Nanobody design against alkylmercury lyase

The target is alkylmercury lyase, or possibly one domain of it: MDIELLVVNDCPSQETAAALLRHVLDEAGLPGTPIRTVTVTSQRQAEGLGFTGSPTIRIDGRDPFAEPGRPAGLSCRLYPTASGLAGLPEPGPLRQALERAARTPHT

The starting nanobody, numbered sequentially like the target and not by an antibody scheme, is: QLQLVESGGGLVQAGGSLRLSCTASGSSMGSGWFRQGPGKEREFVAVIYSPDGYTYYVDSVKGRFTISRDNAKNTLYLQMNSLKSEDTAVYYCAAATKYRGKYYTYWGKGTRVTVSS

Folding the sequences together gives this model.
Amino acid sequence: MDIELLVVNDCPSQETAAALLRHVLDEAGLPGTPIRTVTVTSQRQAEGLGFTGSPTIRIDGRDPFAEPGRPAGLSCRLYPTASGLAGLPEPGPLRQALERAARTPHT
Amino acid sequence: QLQLVESGGGLVQAGGSLRLSCTASGSSMGSGWFRQGPGKEREFVAVIYSPDGYTYYVDSVKGRFTISRDNAKNTLYLQMNSLKSEDTAVYYCAAATKYRGKYYTYWGKGTRVTVSS
């Protein structure tokens, strides 16, 4: 399983996003899974990666919260959650995505 | 402190249109609309990001609802077209702020929209 955390420079959510990922990985029975942080520094890099805002979480190269038609860019990202407009996705849907990836052979 | 006041709700026939407004005092990094139907949990409707103006919608309203913002008036809008009975809800304005690396959502009191068949 390949976990990426994509952020812009000085993303205020980077540490809290990493902590969320670690917590949810532990709950999913995947302790010790490495998280690779990728810093996106230019519009061209964002376009090459399909990066649509900071922070973005990818599980085996796919963003489980991807929004079709979202343009690549160095913007902040907001996640709609039951508690409002947040800087991070909801833990439940994130855990479900990690659990699905753990049961599915990487292709 | 961010304060939000909604207006524009009312009774409308199915197929009709309404425009909701939300005036804000203060700044935010993004604003949106949520709604709560009878006996349901509050759900996301639309968001507009500041300052880029990027918009995102829940699938059930795409093509029918348009979120927009007039920065000179500090006013957020939701244009609702082709209304359906399932759009009946209290609509809440929401705004995201950032404090010490954490995001907070501020809410308005809501405006009621009733769509009759």

All structures and effects on binding described here are computed predictions, and none comes from a laboratory measurement.

Round 1 makes the change M29->Y in the nanobody, where the methionine rests against target C76. The result is a better predicted binder and becomes the template, the design on which further changes are made. The tyrosine only grazes target L78, while binder Y54 gains contact with target P68. With so little contact at position 29 itself, the benefit may be indirect, perhaps a small shift in how the nanobody sits.

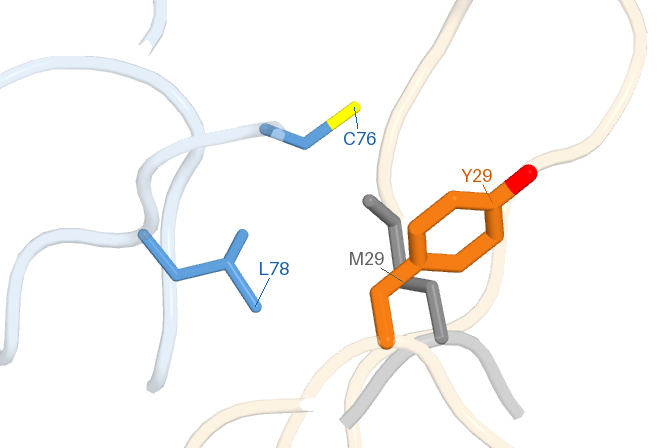
M29->Y is shown with the old side chain in gray, the new one in orange, and target C76 and L78 in blue. Throughout, dashed lines are the polar contacts of just the one model drawn; only those that persist from model to model count as bonds in the text.

Round 2 combines Y49->F and D52->E. Binder Y49 lies against target E67, R70 and L78, with hydrogen bonds to E67 and the L78 backbone, and binder D52 forms a salt bridge with R70. This variant is a much poorer predicted binder, and the template stays. It cannot be placed reliably on the target, so its contacts are unknown. Phenylalanine lacks the hydrogen-bonding hydroxyl and glutamate holds its charge farther out, and either could be responsible.

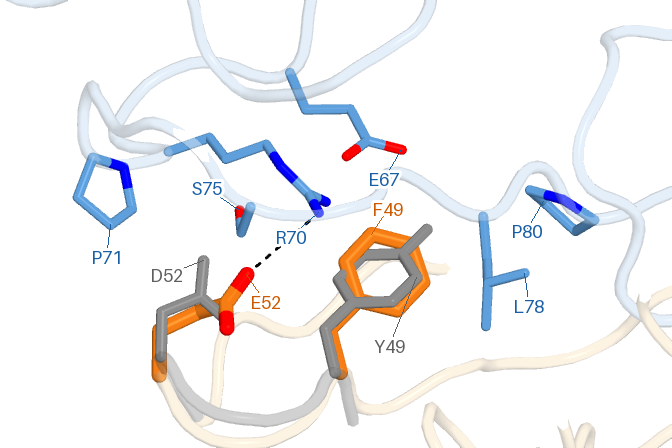
Y49->F and D52->E are shown among target residues including E67, R70 and L78.

Round 3 pairs Y54->H with K102->E. Binder Y54 covers the target loop from E67 to R70 and hydrogen-bonds to the backbone of E67 and P68, while binder K102 has no lasting contact. The pair gives a better predicted binder, and both changes enter the template. H54 sits farther along the loop, against target G69, R70 and P71. The bond from binder Y49 to the target L78 backbone disappears, as does the salt bridge from binder D52 to R70. The smaller ring may suit this loop better, although this round cannot separate that from the charge reversal at 102.

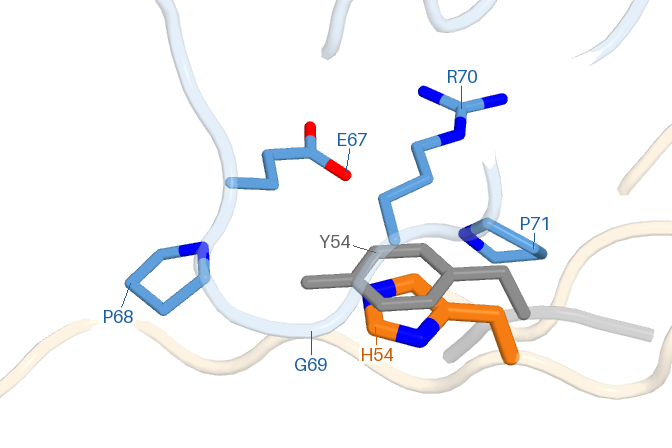
Y54->H is shown beside target residues E67 to P71.

Round 4 tries Y49->E and T105->N. Binder Y49 now hydrogen-bonds to target E67 and R70 and touches both, along with L78. Binder T105 meets target G84 and bonds to the L85 backbone. A much poorer predicted binder results, and neither change is kept. E49 forms a salt bridge with R70 and a bond to the L78 backbone but leaves E67, while N105 keeps the threonine's contacts and also leans on L85. Elsewhere, the binder loop spanning 98 to 103 picks up target P12 and S13, and binder H54 loses target G69. Replacing an aromatic ring with a negative charge near E67 is a plausible cause of the decline.

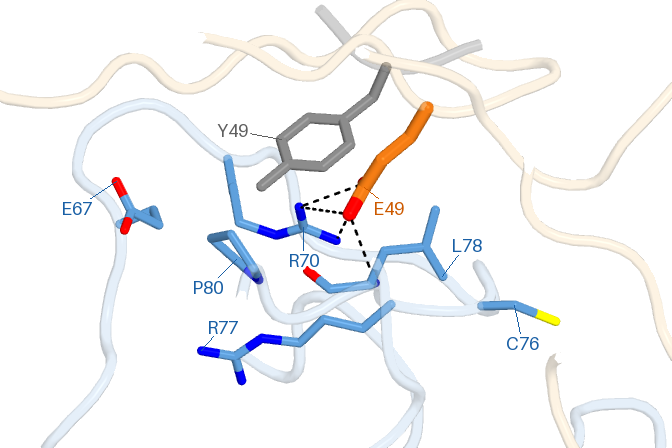
Y49->E is shown with nearby target residues, including E67, R70 and L78.

Round 5 introduces Y49->W and H54->M. In the template, the tyrosine engages target E67, R70 and L78, and the histidine lies along G69, R70 and P71. The variant is a far poorer predicted binder and is dropped. No dependable arrangement of the complex emerges. Tryptophan may be too bulky and cannot reproduce the tyrosine's hydroxyl, but the loss of the ring at 54 could matter too.

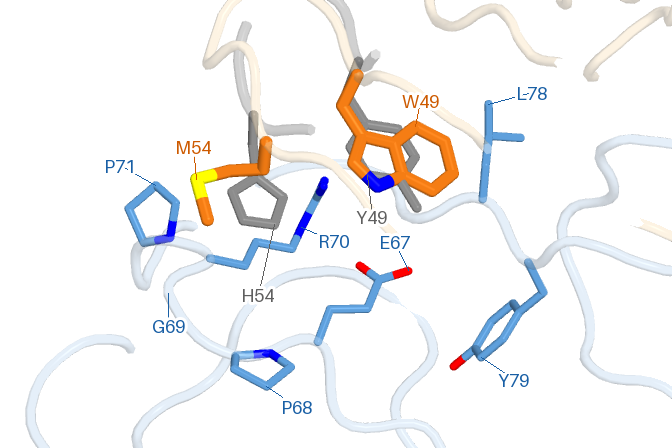
Y49->W and H54->M are shown with target E67 to P71, L78 and Y79.

Round 6 makes the single change Y56->M, at a binder tyrosine that touches target E67 and P80. This alone yields a much poorer predicted binder, so Y56 stays. Methionine reaches the same target residues, and binder Y49 and D52 even regain their links to the target L78 backbone and R70. The contacts do not explain the loss, though a flat, rigid ring may fit against P80 better than a flexible chain does.

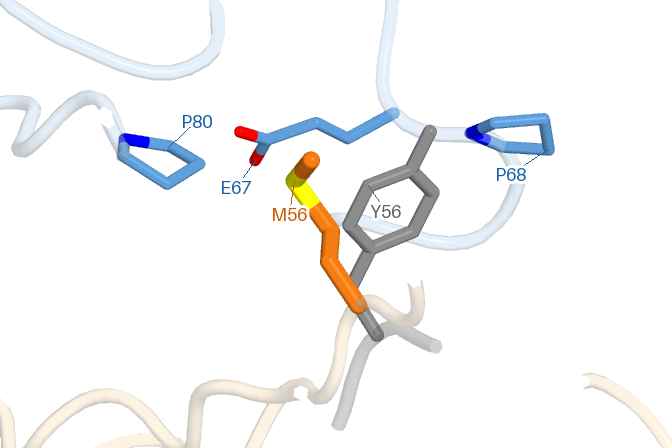
Y56->M is shown next to target E67, P68 and P80.

Round 7 tests G32->W, where the binder glycine makes only faint contact with target L85. The design is a much poorer predicted binder and is set aside. The prediction finds no trustworthy placement for it. The likely reason is crowding, with the large indole ring taking space that target L85 needs.

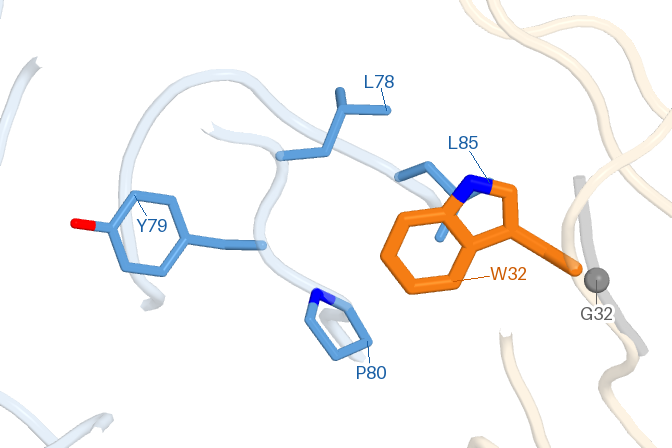
G32->W is laid onto the earlier design's pose, with target L78, Y79, P80 and L85.

Round 8 brings together Y103->W and T105->N. Binder Y103 sits against target C76, L78 and G87, and binder T105 touches target G84 and bonds to the L85 backbone. Together they make a better predicted binder, which becomes the template. W103 keeps the same partners, N105 keeps the backbone bond while moving from G84 onto L85, and binder K98 gains target C76. The broader ring may cover this nonpolar patch more fully, but neither change is isolated. Since N105 is acceptable here, Y49->E looks the likelier cause of the loss in round 4.

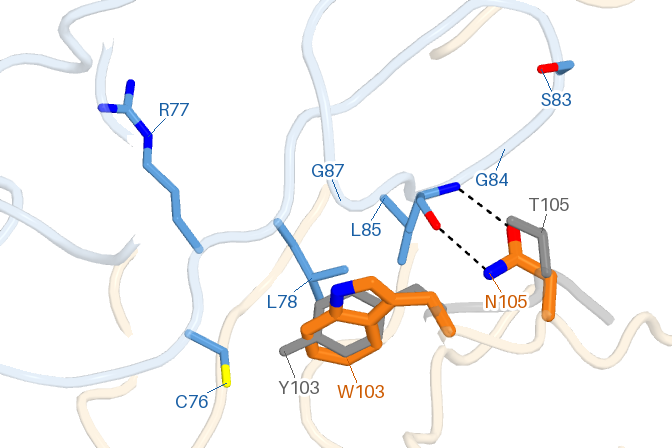
Y103->W and T105->N are shown with target residues including C76, L78, G84, L85 and G87.

Round 9 applies S31->M and H54->Y. Binder S31 just brushes target L85, and H54 in this template contacts target E67, G69, R70 and P71. The outcome is a poorer predicted binder, and the template holds. M31 is still only in marginal contact with L85. Y54 bonds to the backbone of target E67 and P68 but gives up P71. Binder Y49 and D52 recover their links to the target L78 backbone and R70, while binder Y56 loses E67 and binder W107 loses S83. The added polar bonds apparently do not make up for what is lost.

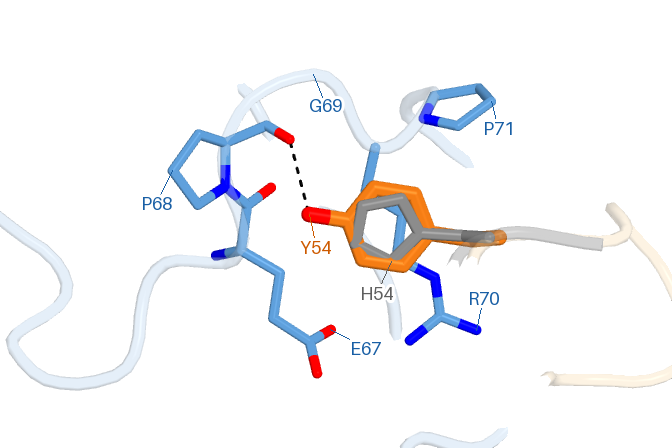
H54->Y is shown against target E67, P68, G69, R70 and P71.

Round 10 makes G32->A, adding a methyl group to the binder glycine that skims target L85. The variant is about as good a predicted binder as the template and is not adopted. Alanine makes firmer contact with L85, but binder F34 loses its own, so one contact seems simply to replace another. Together with round 7, this suggests room for a methyl group but not for a large ring.

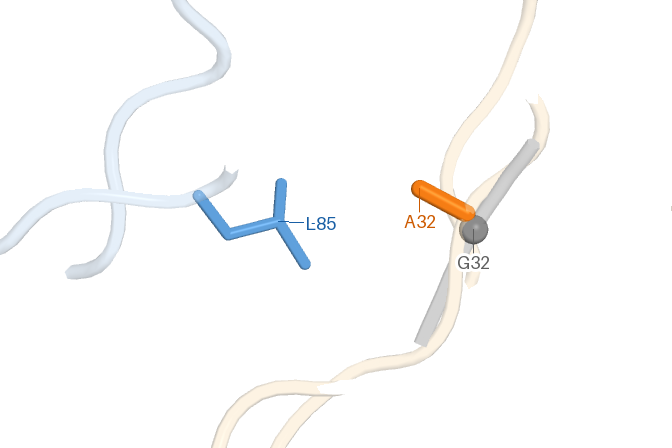
G32->A is shown beside target L85.

Round 11 couples H54->Y with K98->L. The binder histidine lies on target E67, G69, R70 and P71, and the lysine on target C76. This pair produces a poorer predicted binder and is discarded. L98 contacts target P12 instead of C76, and Y54 trades P71 for P68, bonding to its backbone. Binder Y49 and D52 regain the same links as in round 9, and binder Y56 again loses target E67. The shared tyrosine may account for both results.

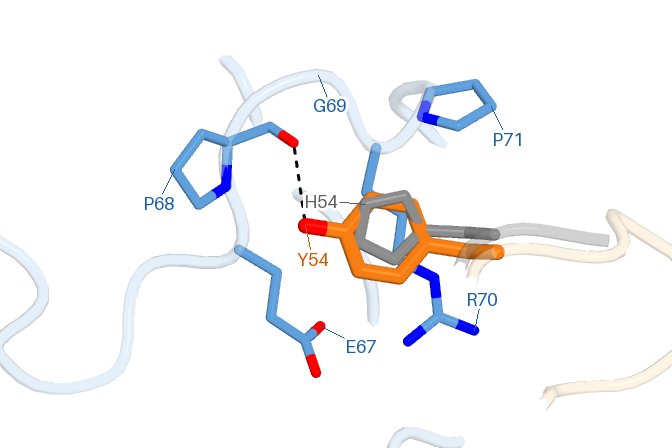
H54->Y is shown along the target loop from E67 to P71.

Round 12 changes D52->N and H54->Y. Both of the old binder residues touch target P71, and the histidine also meets E67, G69 and R70. The design comes out a far poorer predicted binder, leaving the template in place. Y54 keeps P71 this time and bonds to the target P68 backbone, but N52 hardly reaches P71. Binder Y49 no longer rests on target E67, Y56 leaves target P80, and W107 leaves target S83. Removing the negative charge near target R70 may add to the cost, even though the template has no steady salt bridge there.

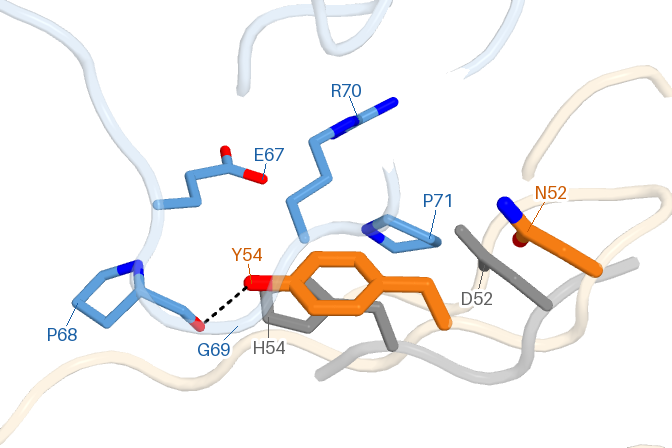
D52->N and H54->Y are shown with target residues E67 to P71.

Round 13 joins H54->Y, at the histidine on the target's E67 to P71 loop, with Y104->V, at a binder residue with no consistent target contact. It gives a much poorer predicted binder, and neither change carries forward. Y54 bonds to the target P68 backbone, and V104 makes no regular contact either. Binder residues 52 and 54 both leave target P71, Y56 loses target E67, and K98 loses target C76. Y104 may support the binder loop that presents W103 and N105, though the contacts cannot establish that.

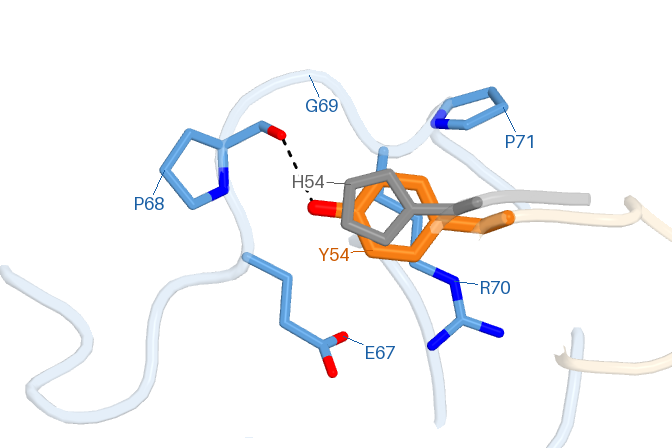
H54->Y is shown near target E67, P68, G69, R70 and P71.

Round 14 tests G30->A and T97->V. Binder G30 lies at the fringe of target L78 and L85, and binder T97 has no stable contact. The variant is neither a better nor a poorer predicted binder to any clear degree, so the template is unchanged. The new side chains engage no more than the old ones. Binder Y29 gains target C76 and L78, including a bond to the C76 backbone, while binder A96, W103 and W107 lose target L78, G87 and S83 respectively. The gains and losses may roughly cancel.

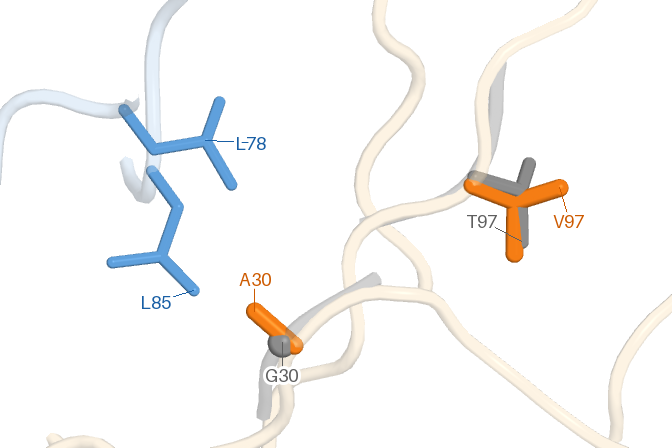
G30->A and T97->V are shown with target L78 and L85.

Round 15 combines H54->Y and T97->V, replacing the histidine that touches target E67, G69, R70 and P71 and a threonine with no regular target partner. The combination is a much poorer predicted binder and is not kept. Y54 shifts from P71 to P68, and V97 finds no steady partner. Binder Y29 and A96 rearrange as in round 14, and binder Y49 and Y56 both stop resting on target E67. Disturbing the E67 and L78 regions at once may explain the size of the drop.

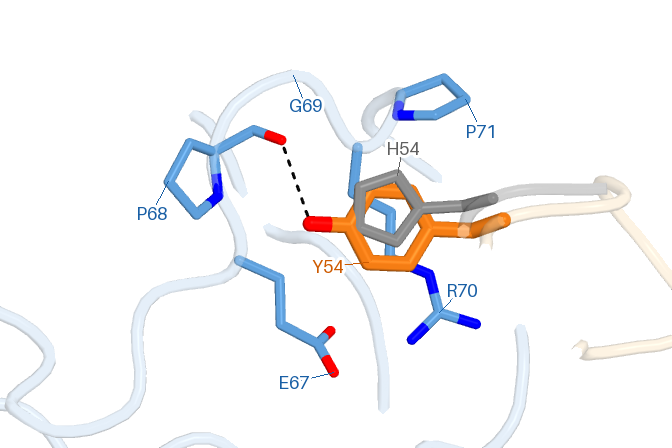
H54->Y is shown with the target stretch from E67 to P71.

Round 16 makes H54->Y alone, at the same histidine on target E67, G69, R70 and P71. The tyrosine version is a poorer predicted binder, and H54 remains. Y54 bonds to the backbone of target E67 and P68, binder Y49 bonds to the target L78 backbone, and binder D52 bridges to R70, but residues 52 and 54 both lose P71. This isolates the preference for histidine, which holds despite tyrosine's extra polar bonds. A better fit toward the P71 end of the loop is a possible reason, although round 12 shows that touching P71 is not sufficient.

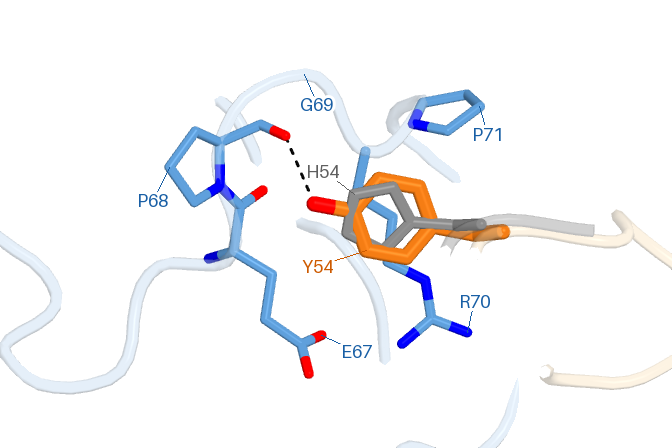
H54->Y is shown facing target E67, P68, G69, R70 and P71.

Round 17 pairs H54->Y with Y99->E. The histidine has the same loop contacts, and binder Y99 has no persistent contact with the target. The result is a poorer predicted binder, and the template stands. E99 finds no partner, Y54 again exchanges target P71 for P68, binder Y49 and Y56 no longer lie against target E67, and binder W107 loses target S83. The decline resembles that from H54->Y alone, so position 99 probably adds little.

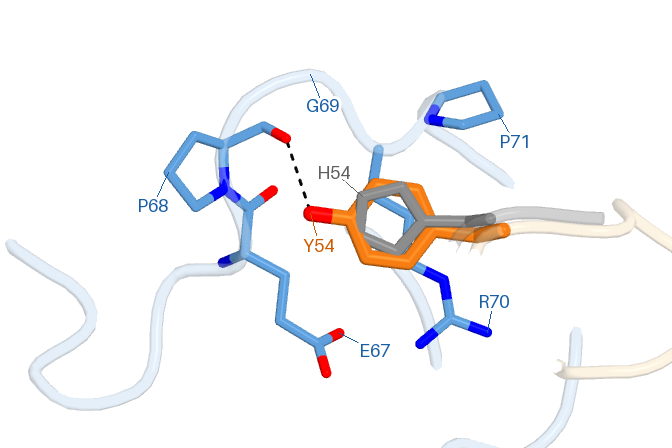
H54->Y is shown alongside target residues E67 through P71.

The best design is the template from round 8, which carries M29->Y, Y54->H, K102->E, Y103->W and T105->N. It is a far better predicted binder than the starting nanobody, and its interface is modelled with confidence.

Its sequence is: QLQLVESGGGLVQAGGSLRLSCTASGSSYGSGWFRQGPGKEREFVAVIYSPDGHTYYVDSVKGRFTISRDNAKNTLYLQMNSLKSEDTAVYYCAAATKYRGEWYNYWGKGTRVTVSS

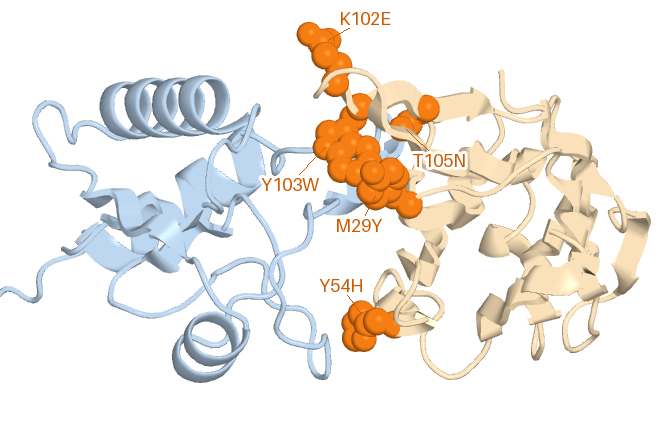
The whole final complex is shown with the target in pale blue, the binder in pale orange, and the side chains that differ from the start as orange spheres.

The predictions favor a binder that holds two parts of this target. Along the target loop from E67 to P71, they favor tyrosine at binder position 49, offering both a ring and hydrogen bonds to E67 and R70, with aspartate at 52, histidine at 54 and tyrosine at 56. Single changes support the choices at 54 and 56. The evidence for 49 and 52 comes from paired changes, all giving much poorer predicted binders.

Across target C76, L78, P80 and S83 to G87, the predictions favor mostly nonpolar cover from binder F34, F44, V47, A96, W103 and W107, with K98 against C76 and a small polar residue at 105 bonding to the L85 backbone. Binder position 32 is best left as glycine or alanine.

The predictions argue against bulk at 32, methionine at 56, tyrosine at 54 and, less directly, replacing Y49, D52 or Y104. They also give no reason to chase polar bonds for their own sake, since the salt bridge to target R70 and the bond to the L78 backbone repeatedly return in poorer predicted binders.